Client: My target is an acyl carrier protein from Shewanella, or possibly one domain of it, and my binder is a nanobody.
Target sequence: MLNTNLENEVVHTIVAEVLNKSVDDIDLNTKIINYGIDSIQVLDIIGRIRRYYELNDFRVDLANMTIAELDEKIINILSL
Starting nanobody: EVQLVESGGGLVQAGGSLRLSCVASGIDLDDKITAWYRQPPGNERDWVATIVYESKFYADSVKGRFTVSRDNAKNTLYLQMNSLEPEDTATYYCWDFDEDIWGQGTLVTVSS

Here is the predicted structure of the unmutated complex.
């Protein structure tokens, strides 16, 4: 079993959809900026995460994060 | 109340430089997602640059010439514009993502 199989695959899917890539083409431990993301895509991902998790003021430096880091941040927010 | 106020526009010759400022009040910009847009005379408002924490994004037409930055002590966003071209002539606006608010704009005119 790969360590890329996190408890929550929603973020992985959102990122893949916004970047118009297969989930299989996106490594969980590569910074998202390395896939060529622009600011419209960053805001789209943030907006989708806010809607899915009902987070009114979720803000992160998304492009400089990996999906694994993003998952961990969301898990920590939800556990409070 | 949240306000954004742009300044620093003016008349400059092609090849010149200007630095625009966007001073915020009512919010602390250090963790905000903000952008610069511009509206050329008689045209639609076009995206120029966005800052998300330390990540910076630029339109292709300004890459390598413009730099967005933030000074947290002054609660101010900057747009450093170098190698200006007549096509950069526009009213420049600051925008905040969360509040969905705009400044009143500052006019930049680049003469040949």
Where does it sit?

Consultant: On a patch of helices and loops that includes the target's Ser39, Val42, Leu43, Arg50, Arg59 and Asp61. Numbering is sequential along each chain, with no antibody scheme. All the structures and binding effects here are computed, and none is measured.

Client: The first trial is D98Q. In CDR3, the binder's Asp98 forms salt bridges with the target's Arg50 and Arg59 and rests against the latter. Would the change tighten or loosen the grip?

Consultant: Loosen it, the predictions say, with no reliable placement for the variant. Glutamine is polar but neutral, so it probably cannot replace an acid held between two arginines.

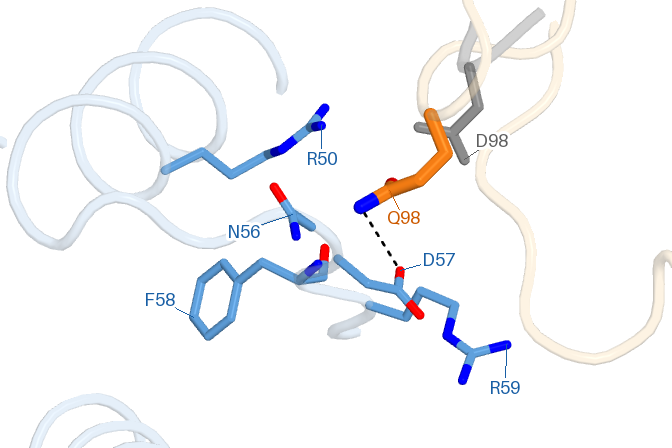
The binder's D98Q near the target's Arg50 and Arg59, with the old side chain gray, the new one orange and target residues blue. Each close-up shows one of several predicted models, with close polar atoms joined by dashes; the text goes by what most predictions agree on, which may be fewer bonds.

Client: The binder's Ser55, in CDR2, hydrogen-bonds to the target's Asp61 and Asn64. How would S55K change engagement?

Consultant: It weakens predicted engagement, and the binding arrangement is uncertain. Lysine might seem a natural partner for Asp61, but it may be too long for a spot where a short hydroxyl fits.

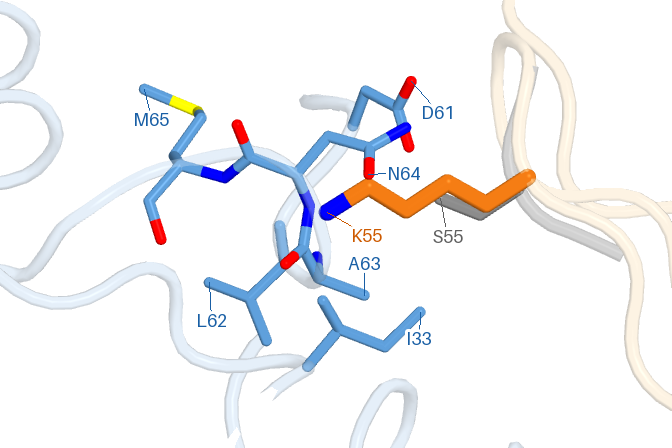
S55K laid onto the earlier design's pose, near the target's Asp61 and Asn64.

Client: In CDR1, the binder's Asp31 has a salt bridge and a backbone hydrogen bond to the target's Arg59. Would D31Q be an upgrade?

Consultant: No, a predicted downgrade, with no trustworthy pose to inspect. Glutamine removes the charge and lengthens the side chain, and either could matter beside that arginine.

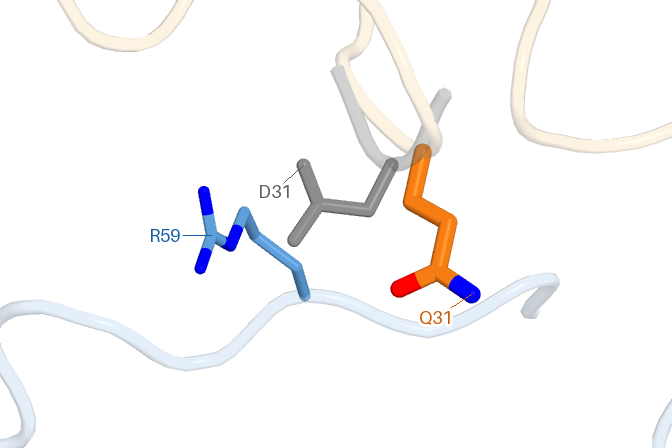
D31Q beside the target's Arg59.

Client: The binder's Tyr53, in CDR2, lies against the target's Arg59, Val60 and Asp61 and hydrogen-bonds to the Arg59 backbone. Would Y53E tighten or loosen the hold?

Consultant: It is expected to loosen it, and the variant is not placed with confidence. Glutamate gives up the broad ring and brings a negative charge toward Asp61, which may outweigh any attraction to Arg59.

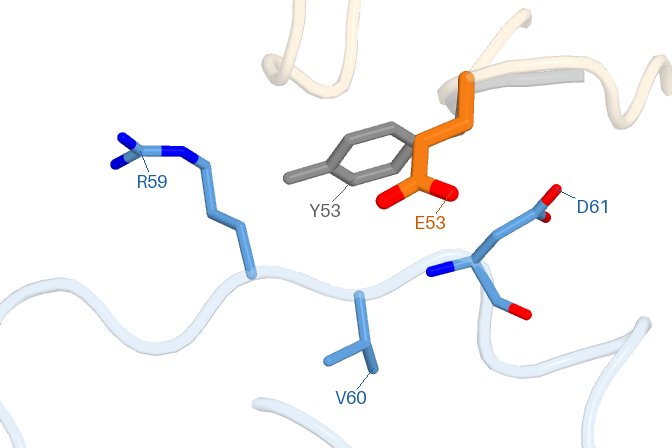
Y53E laid onto the earlier design's pose, by the target's Arg59, Val60 and Asp61.

Client: Back to the binder's Asp31, with its two links to the target's Arg59. What would D31W do to engagement?

Consultant: Weaken it in the model, again without a dependable pose. Tryptophan can stack on arginine, but here it seems a poor substitute for a small acid. The starting design remains the incumbent.

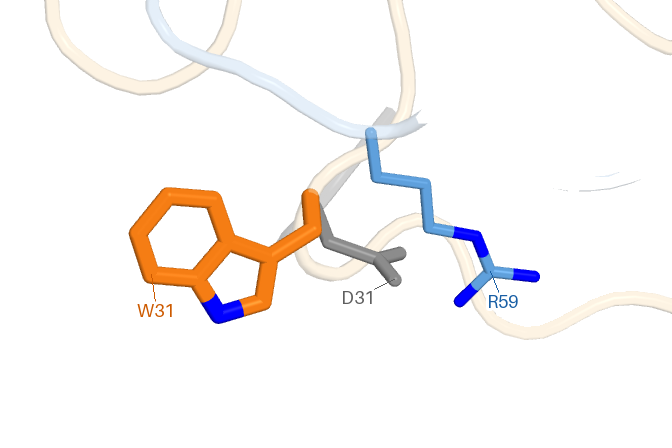
D31W next to the target's Arg59.

Client: Suppose S55M replaces the binder's serine that bonds to the target's Asp61 and Asn64. Is that an upgrade?

Consultant: No, a computed downgrade, and its position on the target is unresolved. Methionine is long like lysine and has no hydroxyl, which suggests that this spot wants a compact hydrogen-bond donor.

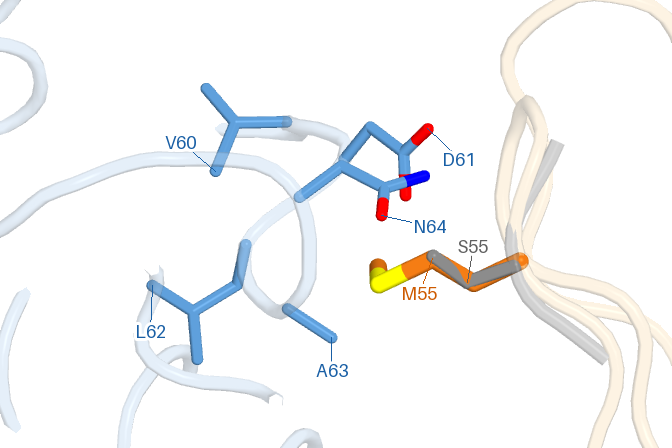
S55M laid onto the earlier design's pose, near the target's Asp61, Ala63 and Asn64.

Client: The binder's Phe97, in CDR3, presses against the target's Leu43 and Arg50. Would F97E tighten or loosen the grip?

Consultant: Tighten it, by prediction, so this becomes the incumbent. Glu97 forms a salt bridge with Arg50, while the binder's Asp98 loses its own bridge to that arginine. The binder's Ile33 gains contact with the target's Arg59, and its Thr50 loses a hydrogen bond to the target's Ser39. The likely benefit is that each arginine now has its own CDR3 acid.

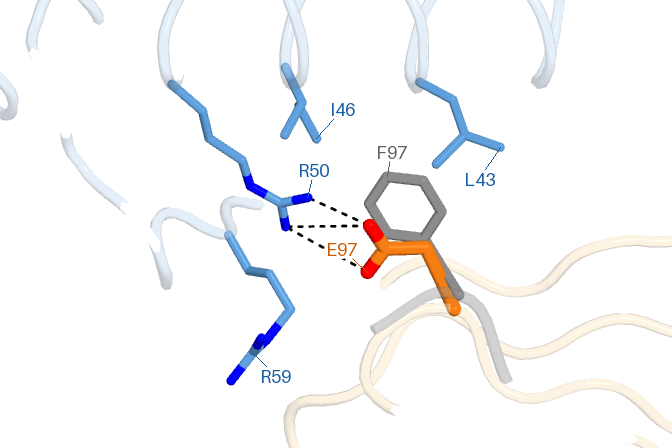
F97E among the target's Leu43, Ile46, Arg50 and Arg59.

Client: With Glu97 kept, the binder's Ile33 in CDR1 touches the target's Leu43 and Arg59. How would I33L affect engagement?

Consultant: It weakens modelled engagement. The pose shifts, and Leu33 meets the target's Ser39 and Ile40 instead. The binder's Asp30 gains a salt bridge to Arg59, its Val52 reaches the target's Ser39 and Val42, and its Lys32 leaves Arg59's like charge. However, its Asp31 and Tyr53 lose their hydrogen bonds to Arg59. Isoleucine's branching near the backbone may help seat the nanobody.

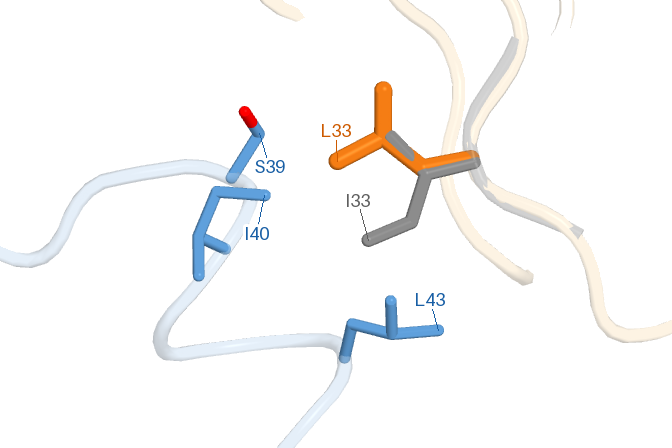
I33L with the old binder laid onto the new pose, near the target's Ser39, Ile40 and Leu43.

Client: In the incumbent, the binder's Ser55 hydrogen-bonds just to the target's Asp61. Would S55T be an upgrade?

Consultant: Yes, a predicted upgrade, and it is carried forward with F97E. Thr55 makes the same hydrogen bond, so the contacts alone do not explain the gain. Its extra methyl may steady the hydroxyl without adding length.

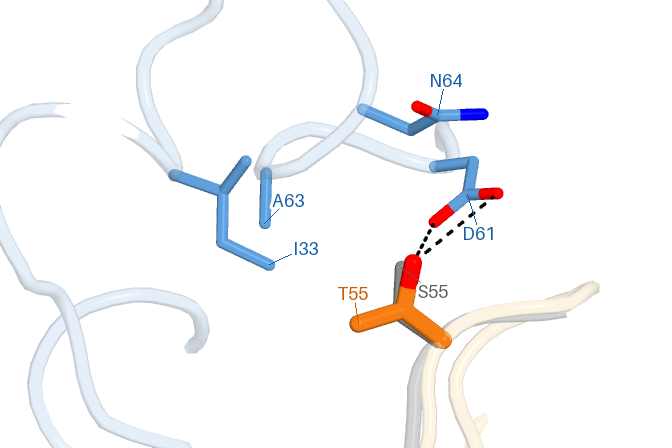
S55T beside the target's Asp61, Ala63 and Asn64.

Client: The binder's Lys32, in CDR1, sits close to the target's Arg59, positive beside positive. Would K32T tighten or loosen the hold?

Consultant: Loosen it, according to the model. Thr32 only grazes Arg59. Removing a repulsion ought to help, so the reason is unclear, though lysine's long chain may provide useful surface or support the loop.

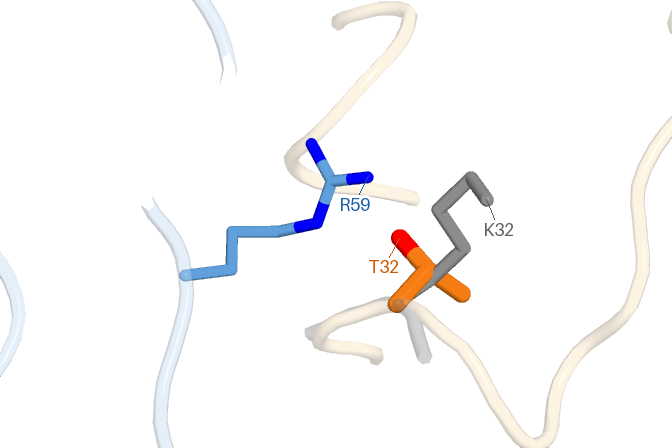
K32T near the target's Arg59.

Client: The binder's Phe57, in CDR2, covers the target's Asp38, Ser39 and Val42. How would F57M alter engagement?

Consultant: It weakens predicted engagement greatly, leaving no credible pose. Methionine is hydrophobic too, but a flexible chain probably cannot cover this patch as a flat, rigid ring does.

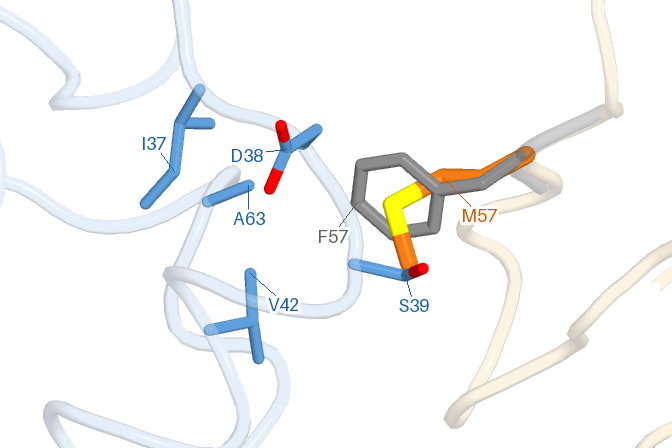
F57M laid onto the earlier design's pose, by the target's Asp38, Ser39 and Val42.

Client: The binder's Asp31 now has only its backbone hydrogen bond to the target's Arg59. Suppose someone swaps in D31Y. An upgrade?

Consultant: No, a large computed downgrade. Tyr31 scarcely reaches Arg59, and the binder's Ile33 and Tyr53 lose their contacts with it too. The binder's Val52 picks up the target's Val42, but its Glu54 comes near the like-charged target Asp61. The bulky ring seems to disturb the whole arrangement around Arg59.

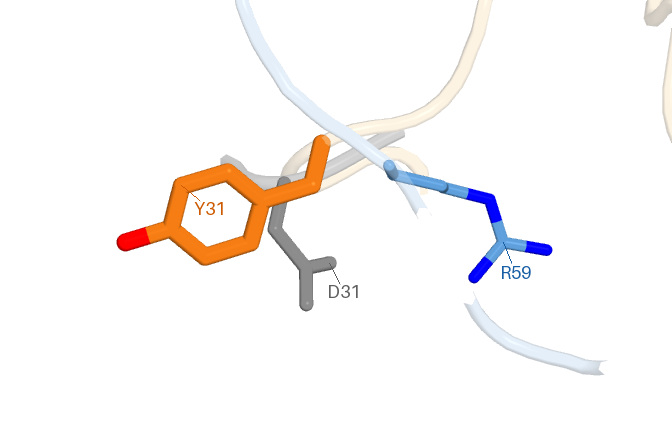
D31Y alongside the target's Arg59.

Client: And D31G, at that same binder aspartate with its backbone bond to the target's Arg59? Tighter or looser?

Consultant: Looser, in the prediction. Gly31 makes only marginal contact with Arg59, so bulk cannot be the whole story. Since glutamine, tryptophan, tyrosine and glycine all fall short, aspartate may both shape the loop and offer favorable charge nearby.

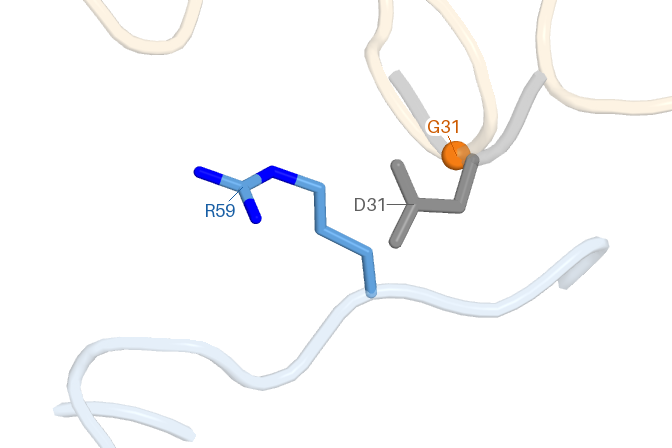
D31G by the target's Arg59.

Client: The binder's Thr55 hydrogen-bonds to the target's Asp61. How would T55I change engagement?

Consultant: It is expected to weaken it sharply, and no convincing complex emerges. Isoleucine keeps threonine's branching but replaces the hydroxyl with hydrocarbon. Together with lysine and methionine, that points to a need for a small hydroxyl facing Asp61.

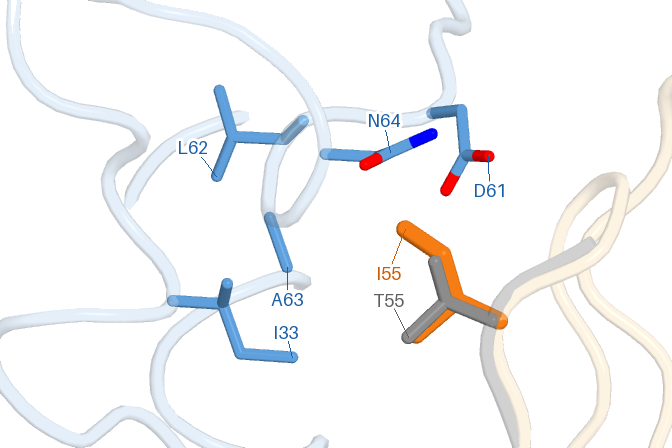
T55I laid onto the earlier design's pose, near the target's Asp61 and Asn64.

Client: Would F57I be an upgrade, given that the binder's Phe57 rests on the target's Asp38, Ser39 and Val42?

Consultant: No, a steep predicted downgrade, with the placement in doubt. Neither branched isoleucine nor flexible methionine stands in for the ring, so its shape appears to matter beyond simple greasiness.

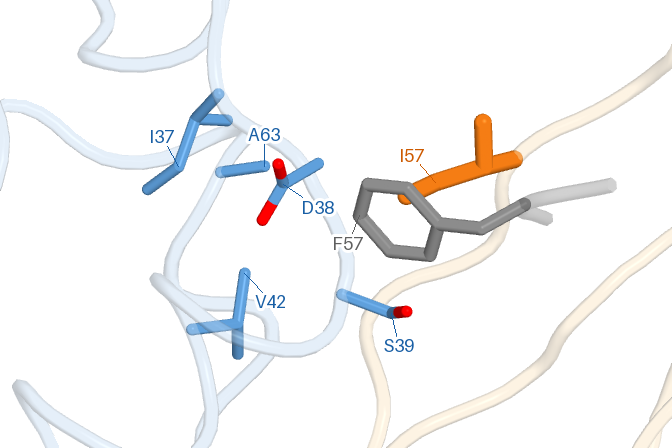
F57I near the target's Asp38, Ser39 and Val42.

Client: The binder's Tyr53 still lies along the target's Arg59, Val60 and Asp61, with a hydrogen bond to the Arg59 backbone. Would Y53F tighten or loosen the grip?

Consultant: Tighten it, the model says, and it joins F97E + S55T in the incumbent. Phe53 loses the hydrogen bond but keeps contact with all three residues. Taken with Y53E, this suggests the ring does the work, and the hydroxyl may not repay the cost of shedding its water.

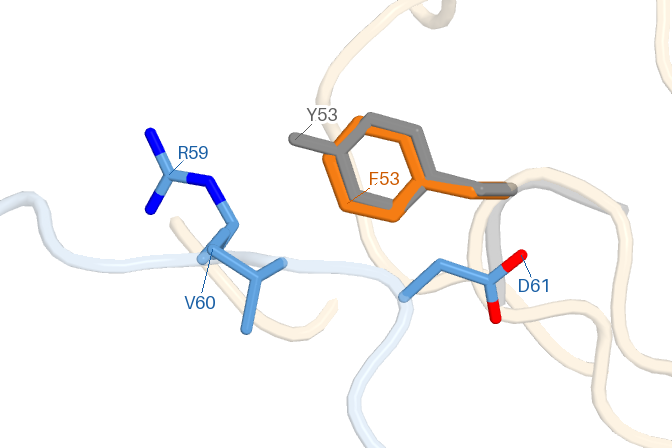
Y53F against the target's Arg59, Val60 and Asp61.

Client: The binder's Val52, in CDR2, touches the target's Val42. What would V52Y do to engagement?

Consultant: Weaken it greatly, by prediction, so the incumbent stays. Tyr52 reaches the target's Val42, Ile46 and Val60 and hydrogen-bonds to the Val60 backbone. The binder's Asp31 and Lys32 also settle against Arg59, and its Thr55 bonds to the target's Asn64. But the backbone hydrogen bonds from the binder's Asp31 to Arg59 and from its Glu54 to the target's Asp61 vanish, as does its Ile33 contact with Arg59. The larger ring probably pushes the loops out of register, at a cost the added contacts cannot cover.

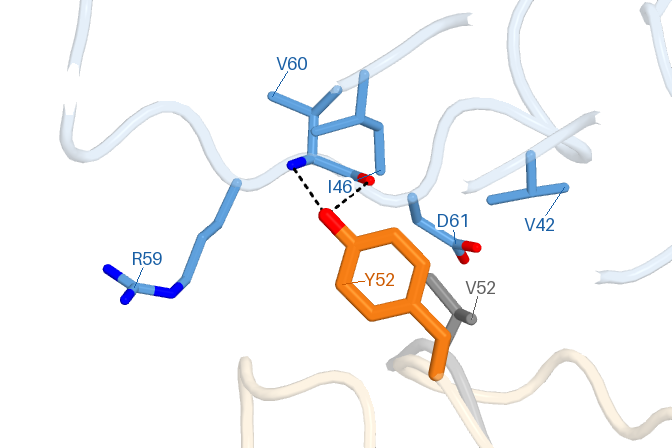
V52Y among the target's Val42, Ile46, Arg59, Val60 and Asp61.

Client: Which design comes out best overall?

Consultant: The one carrying Y53F + S55T + F97E. It is predicted to bind far better than the start, although confidence in its interface is only moderate.
Final sequence: EVQLVESGGGLVQAGGSLRLSCVASGIDLDDKITAWYRQPPGNERDWVATIVFETKFYADSVKGRFTVSRDNAKNTLYLQMNSLEPEDTATYYCWDEDEDIWGQGTLVTVSS

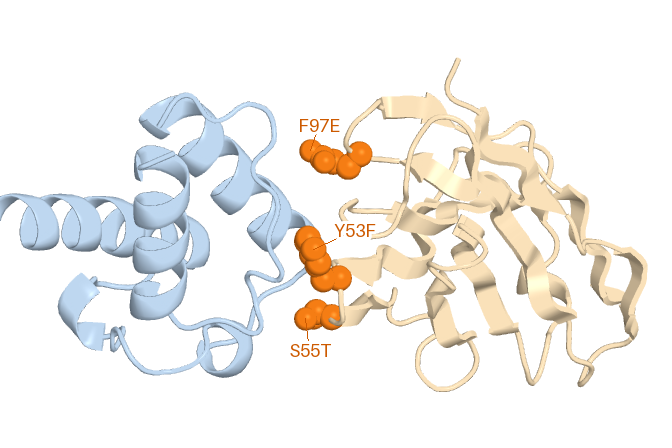
The whole final complex, with the target pale blue, the binder pale orange and the side chains that differ from the start as orange spheres.

Client: So what does this target want from a binder?

Consultant: The predictions favor an acid for each of the target's two arginines: binder Glu97 for Arg50 and Asp98 for Arg59, even though Asp98 lies near the target's Asp57. They also favor keeping CDR1 as it is around Arg59, with Asp31, Lys32 and an Ile33 that also touches the target's Leu43.

In CDR2, they favor phenylalanine at 53 along the target's Arg59 to Asp61, and at 57 over its Asp38, Ser39 and Val42. Binder position 55 wants a small hydroxyl for Asp61, preferably threonine, while compact Val52 suits the target's Val42.

They argue against neutralizing binder position 98, replacing either CDR2 ring with a nonaromatic chain, or putting a long or greasy residue at 55. Above all, be wary of bulk that gains contacts at the expense of the backbone hydrogen bonds that the binder's Asp31 and Glu54 make to the target's Arg59 and Asp61.